The target is a bacterial response regulator.

Target sequence: RMMDDSFNYSDQPLVLVVDDVPDNLELMSELLLDSYRVKVASTGINALRIAASDTPPDLILLDVMMPGMDGYEVCRALKQNPRTENIPVIFLT

Starting antibody Fv, numbered sequentially along its heavy (H:) and light (L:) chains: VH: QVQLQQSGAELVKPGASVKLSCKASGYESTYYLANWVRQRPEQGLEWIGWILPSNRSTQYNEKFKGKATLTTDTSSSTAYMQLSRLTSEDSAVYFCARTDVFAFTEYWGQGTLVTVSA VL: DIVMTQSPATLSVTPGDRVSLSCRASQSISDYLHWYQQKSHESPRLLIKYADERASGIPSRFSGSGSGSDFTLSINSVEPEDVGVYYCQNFNFDGSTFGAGTKLELK

The predicted pose of the binder on its target:
Amino acid sequence: RMMDDSFNYSDQPLVLVVDDVPDNLELMSELLLDSYRVKVASTGINALRIAASDTPPDLILLDVMMPGMDGYEVCRALKQNPRTENIPVIFLT
Amino acid sequence: QVQLQQSGAELVKPGASVKLSCKASGYESTYYLANWVRQRPEQGLEWIGWILPSNRSTQYNEKFKGKATLTTDTSSSTAYMQLSRLTSEDSAVYFCARTDVFAFTEYWGQGTLVTVSA
Amino acid sequence: DIVMTQSPATLSVTPGDRVSLSCRASQSISDYLHWYQQKSHESPRLLIKYADERASGIPSRFSGSGSGSDFTLSINSVEPEDVGVYYCQNFNFDGSTFGAGTKLELK
């Protein structure tokens, strides 16, 4: 069991991990939780909702190969929306 | 304010195909899903599928694969659903709905009645 | 496939009553649950999105709660115009399922 949630302060950067494969989301979350707060999205479309929320991520790690809306299109949509256009995106290949 | 206008009622024979349309008016983003929903007489709502006009990707309820084909014409803001090999069980009202992908703002058309009669 | 189970099937009420409509998902769906109202001979209308967010223009007497697999739509004080069928919907953009609906009627 990881540490008490009370030590995950809001001053840690928030990373959104986007991948349609649950094992990849779990792996990336495990690797990142030591240094970051983490949110996950299993669809590109839901990633857009989270990115535009009242608690936007500081960084988006974005898988390219996803059904429906692929990572390139997600990135394009993010850059067209003033609420999300400045969030850095790193593609996962 | 977005308004959705669906095509008029259809009366067709078994085995035929029909193509239903759903035209949006007003301002809208290019990032919305056009959903289709069936409601048979005195029954609940059945989700058929959606199409994303920006890249024409689709998602179908497995029950409707091979029955429904979703397409779109972004220049006219119109979504289409073709229903093929119609039987009496396909007699229903068919709704379209458009869902914005960022905010989940949703608008519904008025429905199109399809009657399949021998 | 995710099954959405709504209860009760029919709810008979008197104006002013506080009512709760239940929706249960066959597996966890997080907050990807939406509520709709359909009045006789009308298109469905979105009431609540993402379990607890009221859609634009929806009266404050409607509220949603729950997460995971158990969800509730509450109407604080029923009005005569609330008669209709209420549907829950699981929708995370990778597919969708509606419940069978709860019919709200006046006694």

All structures and binding effects described here were computed rather than measured.

## Round 1: H:57 and L:92

The H:S57N/L:N92R variant was predicted to bind less tightly than the starting design, which was kept. In CDR-H2, H:Ser57 had rested against the target's Gly68 (target residues carry no prefix), while L:Asn92 in CDR-L3 had grazed Ser42, Thr43 and Asn46. Both replacements were larger and may have crowded these loops, but the variant had no reliable pose to show it.

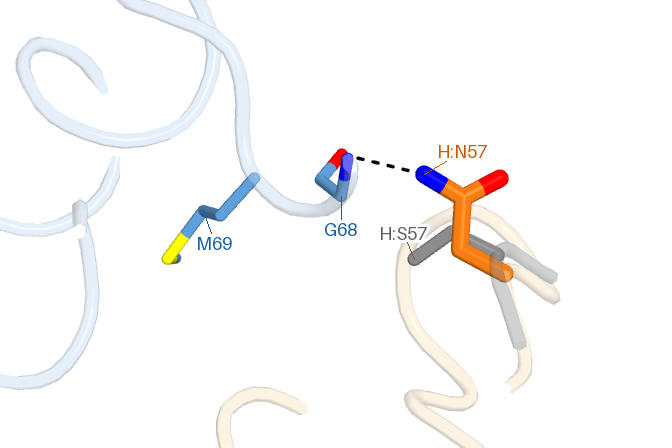
H:S57N near the target's Gly68 and Met69, with the old side chain gray, the new one orange and target residues blue. These views use one predicted model apiece and draw its polar contacts as dashes; the text counts only contacts that most of the models share.

## Round 2: H:102 and L:31

For H:F102N/L:D31P, predicted affinity was severely compromised, and the swaps were dropped. H:Phe102 in CDR-H3 had packed against Leu48, Ala52, Ala77 and Asn81, whereas L:Asp31 in CDR-L1 had only brushed Arg49. No dependable pose emerged. A small amide seemed a poor filler for that largely nonpolar patch, though proline could also have distorted CDR-L1.

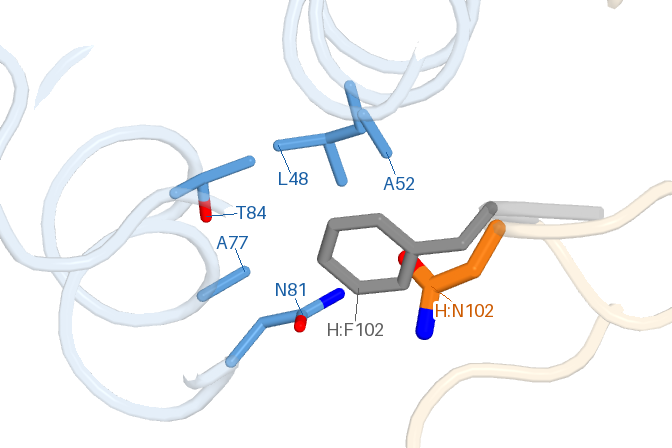
H:F102N laid onto the earlier design's pose, with Leu48, Ala52, Ala77, Asn81 and Thr84.

## Round 3: L:50 and L:92

After L:Y50S/N92G, computed affinity held, and the starting design stayed. L:Tyr50 in CDR-L2 had packed against Arg49, which serine hardly reached, and L:Gly92 had no steady contact. H:Phe104 and L:Tyr32 now packed against Arg49, perhaps making up for the missing ring.

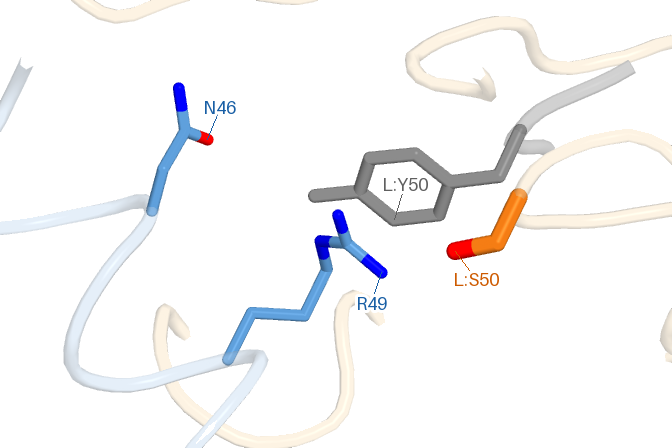
L:Y50S beside Asn46 and Arg49.

## Round 4: H:28 and L:93

Following H:E28T/L:F93G, the complex showed improved predicted binding, and this became the working design. Position H:28 made no steady contact before or after. L:Phe93 had packed on Ile45, while glycine only skimmed Thr43 and Ile45.

Elsewhere, L:Asn92 gained a backbone hydrogen bond to Thr43 and H:Tyr31 a hydrogen bond to Gln80, while H:Asn55 lost its bond to Glu73. Removing the ring may have let CDR-L3 settle better, although neither swap was tested alone.

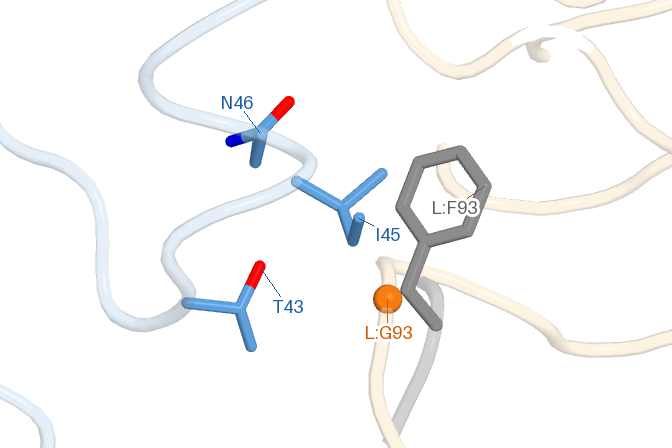
L:F93G beside Thr43, Ile45 and Asn46.

## Round 5: H:31 and H:101

The verdict on H:Y31H/V101T was a greatly impaired binder in the predictions, and it was set aside. H:Tyr31 in CDR-H1 had covered Met69, Ala77 and Gln80, hydrogen-bonding to the last. H:Val101 in CDR-H3 had packed on Ile45 and Leu48. Threonine would put a hydroxyl against those aliphatic residues and histidine would offer a smaller ring, but the pose was too uncertain to separate these possible costs.

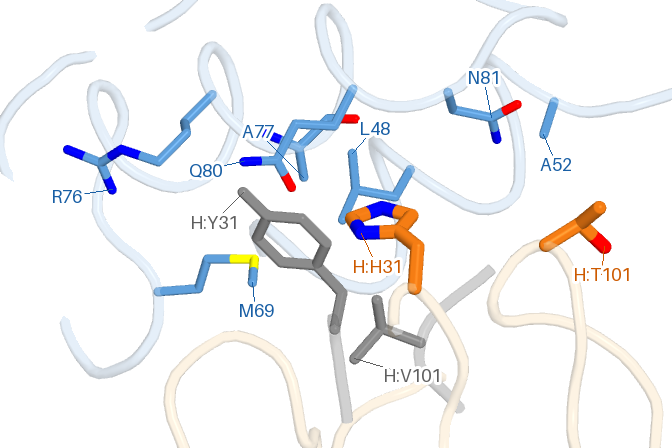
H:Y31H/V101T with Leu48, Ala52, Met69, Arg76, Ala77, Gln80 and Asn81.

## Round 6: L:50 and L:93

The L:Y50I/G93S variant was expected to bind far less tightly than the working design and was discarded. L:Ile50 still packed on Arg49, and L:Ser93 pressed on Thr43 where glycine had only skimmed it. However, L:Asn92 lost its backbone hydrogen bond to Thr43. Even a small side chain at L:93 may have disturbed the loop, though the isoleucine could have contributed.

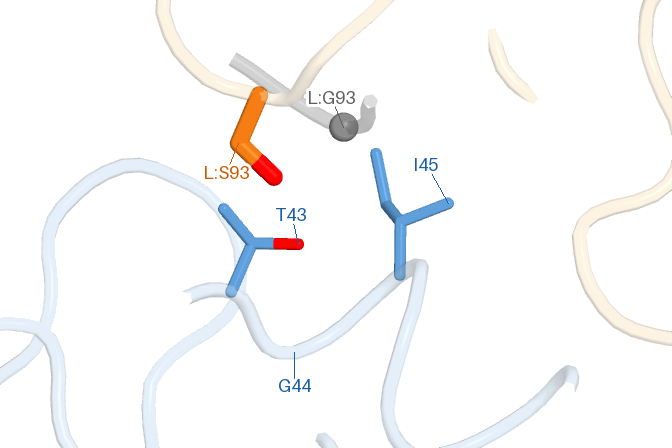
L:G93S beside Thr43, Gly44 and Ile45.

## Round 7: H:54 and H:102

With H:S54Y/F102R, modelled affinity fell sharply, so the working design stood. H:Ser54 in CDR-H2 had hydrogen-bonded to Glu73, and H:Phe102 had packed on Leu48, Ala77 and Asn81. The variant could not be placed reliably. Tyrosine was probably too long to reproduce the serine's bond, and arginine would bring a charge into a mostly nonpolar site.

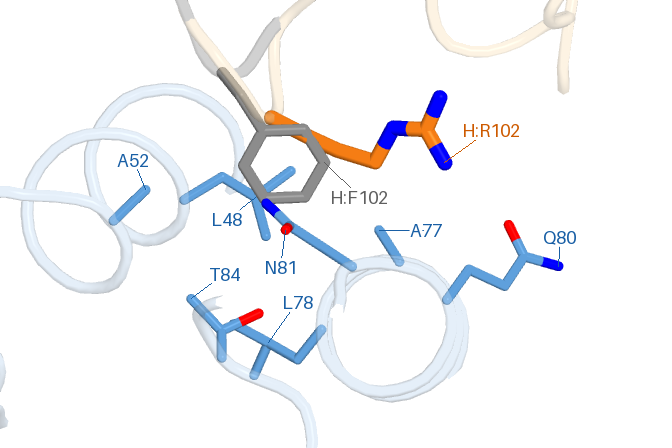
H:F102R among Leu48, Ala52, Ala77, Leu78, Gln80, Asn81 and Thr84.

## Round 8: H:52 and L:93

As a result of H:L52W/L:G93Y, predicted affinity decreased steeply, and neither swap was kept. H:Trp52 in CDR-H2 packed on Met69 as leucine had, and L:Tyr93 restored a ring against Ile45. Yet H:Tyr31 lost its packing on Met69 and its bond to Gln80, and the backbone bond from L:Asn92 to Thr43 disappeared. The added bulk seemed to displace useful neighboring contacts.

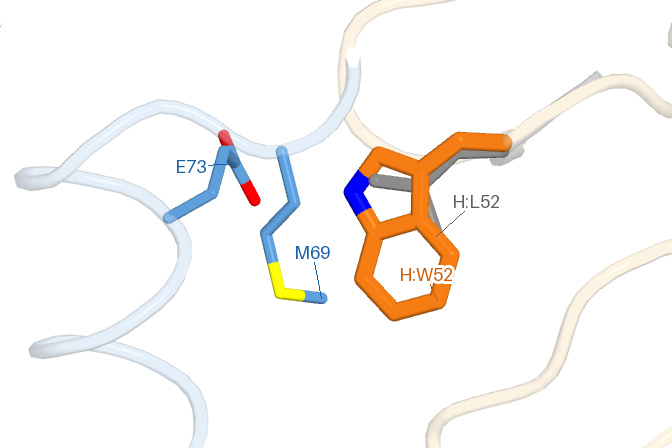
H:L52W beside Met69 and Glu73.

## Round 9: L:31

Following L:D31N, computed binding was essentially unchanged, and the aspartate was retained. It had only brushed Arg49, and asparagine made no steady contact. The negative charge apparently contributed little in this pose.

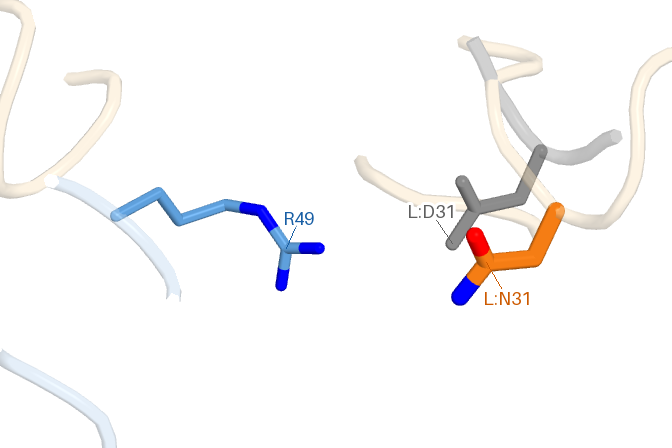
L:D31N near Arg49.

## Round 10: H:31 and H:33

H:Y31N/L33I was judged a roughly equivalent binder by prediction and was not adopted. Isoleucine at H:33 in CDR-H1 preserved leucine's packing on Ile45. H:Asn31 only grazed Ala77 and Gln80, giving up the tyrosine's packing and hydrogen bond. The contacts did not explain why this cost so little. The tyrosine looked dispensable, which cast more suspicion on H:V101T in round 5.

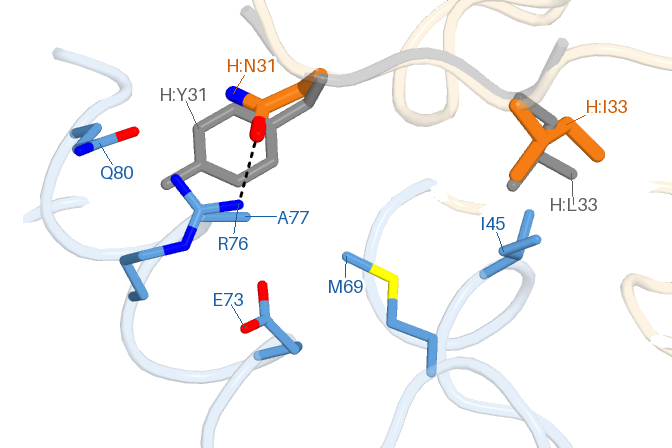
H:Y31N/L33I with Ile45, Met69, Glu73, Arg76, Ala77 and Gln80.

## Round 11: H:31

Taken alone, H:Y31W was predicted to tighten binding, and it joined the working design. Tryptophan kept the packing on Met69, Ala77 and Gln80 and the hydrogen bond to Gln80, and also reached Glu73 and Arg76. The broader indole probably covered more of this helix face while still offering a hydrogen-bond donor. Here the gain could be assigned to a single swap.

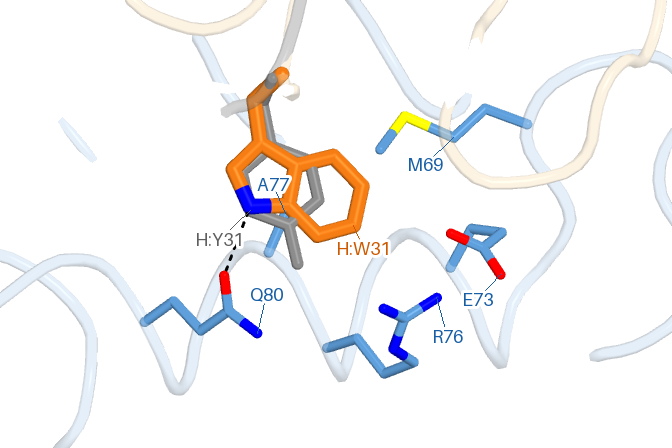
H:Y31W against Met69, Glu73, Arg76, Ala77 and Gln80.

## Round 12: L:32 and L:94

For L:Y32L/D94L, expected affinity improved, and both swaps were carried forward. L:Tyr32 in CDR-L1 had packed on and hydrogen-bonded to Asn46, while leucine only brushed Asn46 and Arg49. In CDR-L3, L:Asp94 had scarcely reached Thr43, but leucine packed on both Thr43 and Pro67. H:Gln59 took over the packing on Gly68 from H:Ser57, which also lost its hydrogen bond to that residue's backbone.

Replacing a carboxylate with a nonpolar side chain beside Pro67 was a plausible source of the gain, though the pair was never separated.

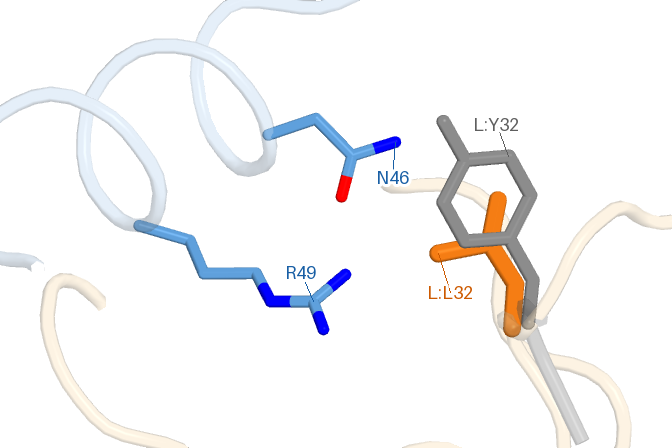
L:Y32L near Asn46 and Arg49.

## Round 13: L:55

After L:A55V, predicted affinity held, and the alanine stayed. Neither side chain at this CDR-L2 position made steady contact with the target, so the extra nonpolar bulk presumably had nothing there to pack against.

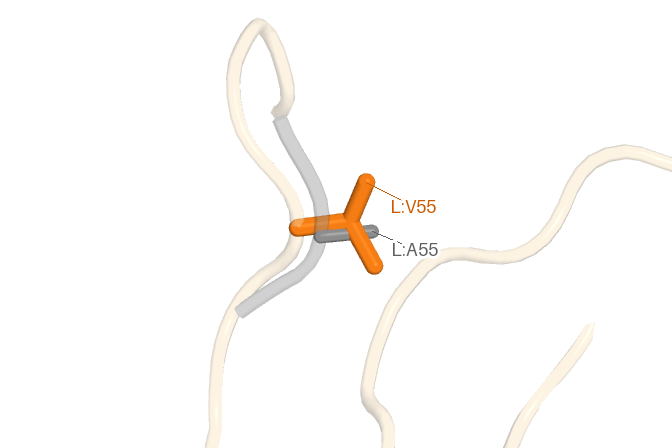
L:A55V, with no target residue close enough to be drawn.

## Round 14: L:31 and L:91

Following L:D31N/F91Y, the complex showed impaired predicted binding, and the pair was dropped. In the working design, L:Asp31 now formed a salt bridge with Arg49, which neutral asparagine merely grazed. L:Phe91 in CDR-L3 had lightly touched Ile45, while tyrosine made no steady contact. L:D31N had made little difference in round 9, so either the charge mattered once the bridge had formed, or the added hydroxyl at L:91 was unfavorable, or both.

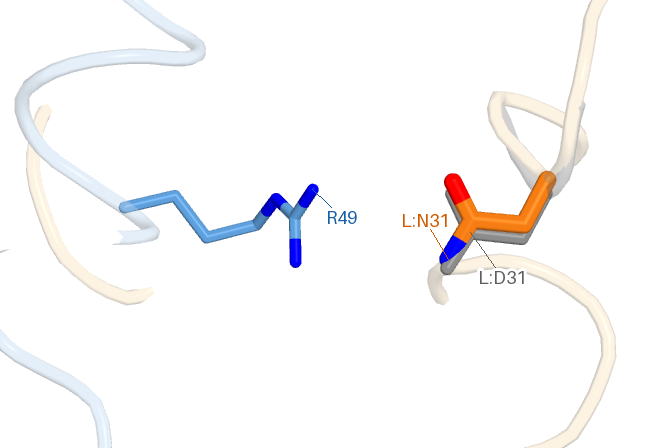
L:D31N beside Arg49.

## Round 15: H:55 and L:92

The computed verdict on H:N55S/L:N92D was a roughly equivalent binder, leaving the working design in place. H:Ser55 in CDR-H2 barely reached Glu73, where asparagine had packed. The backbone hydrogen bond at L:92 moved from Thr43 to Asn46, and H:Ser57 regained its bond to the Gly68 backbone. These exchanges seemed to balance out.

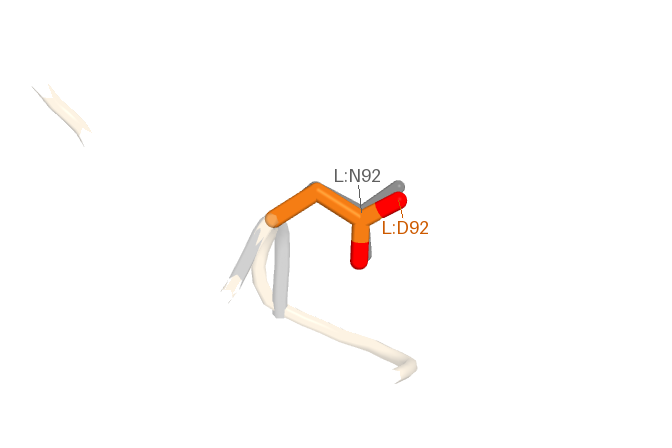
L:N92D, with no target residue near enough to be shown.

## Round 16: L:50 and L:93

The L:Y50W/G93L variant was predicted to bind much less tightly than the working design and was not kept. L:Tyr50 had packed on Arg49, and L:Gly93 had lain lightly against Thr43 and Ile45. No trustworthy pose was obtained. Leucine may have crowded CDR-L3, in line with rounds 6 and 8, though the larger ring at L:50 could also have interfered.

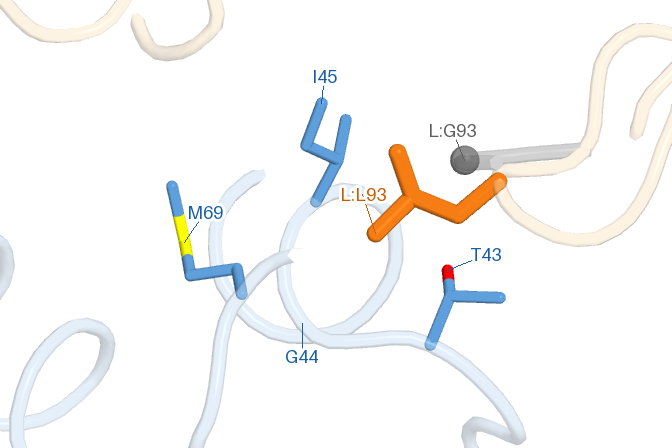
L:G93L beside Thr43, Gly44, Ile45 and Met69.

## Round 17: H:31 and H:102

With H:W31D/F102M, predicted affinity was badly compromised, and both swaps were rejected. H:Trp31 had spanned Met69, Glu73, Arg76, Ala77 and Gln80, and H:Phe102 had packed on Leu48, Ala52, Ala77 and Asn81. The new pose was unresolved. Aspartate would lose the indole's coverage and put a negative charge near Glu73, while flexible methionine might not match the phenyl ring's fit.

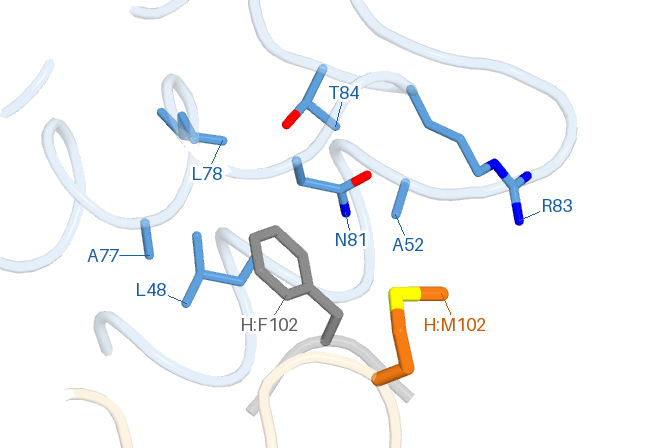
H:F102M among Leu48, Ala52, Ala77, Leu78, Asn81, Arg83 and Thr84.

## The final design and the target's preferences

The best design was the one from round 12, carrying H:E28T/Y31W and L:Y32L/F93G/D94L. It was predicted to bind far better than the start, with a confidently modelled interface.

Final sequence: VH: QVQLQQSGAELVKPGASVKLSCKASGYTSTWYLANWVRQRPEQGLEWIGWILPSNRSTQYNEKFKGKATLTTDTSSSTAYMQLSRLTSEDSAVYFCARTDVFAFTEYWGQGTLVTVSA VL: DIVMTQSPATLSVTPGDRVSLSCRASQSISDLLHWYQQKSHESPRLLIKYADERASGIPSRFSGSGSGSDFTLSINSVEPEDVGVYYCQNFNGLGSTFGAGTKLELK

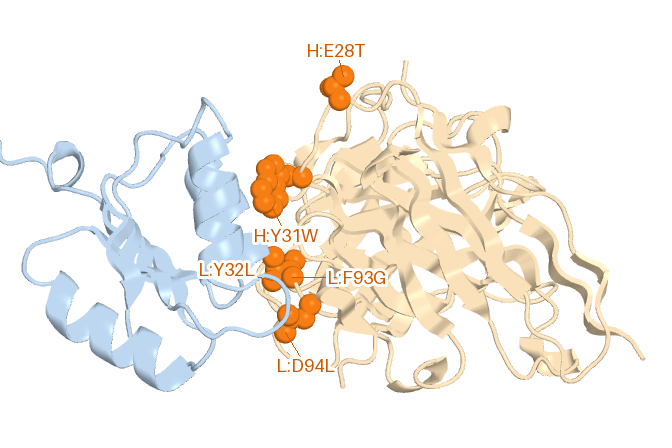
The whole final complex, with the target pale blue, the binder pale orange and side chains that differ from the start as orange spheres.

The predictions favored a nonpolar core over the target's helices: H:Phe102 against Leu48, Ala52, Ala77 and Asn81, H:Val101 on Ile45 and Leu48, and leucine or isoleucine at H:33 on Ile45. Alongside it, they favored tryptophan at H:31, reaching from Met69 to a hydrogen bond with Gln80, and the compact H:Leu52 against Met69 and Glu73.

At the loop edge, the preferred combination was glycine at L:93 and leucine at L:94, packing on Thr43 and Pro67, with a backbone hydrogen bond from L:92. H:Trp50 and H:Gln59 covered Gly68. Glu73 was met by a short donor, H:Ser54, and Arg49 by salt bridges from L:Asp31 and L:Glu53 and packing from L:Tyr50. Modest changes at H:55, L:55 and L:92 appeared tolerable.

The predictions disfavored replacing H:Phe102, adding polarity at H:101, placing an acid at H:31, enlarging H:52 or H:54, and putting any tested side chain back at L:93. Each of these warnings came from paired swaps, and the best supported were the recurring ones: keep the phenyl ring at H:102 and the glycine at L:93.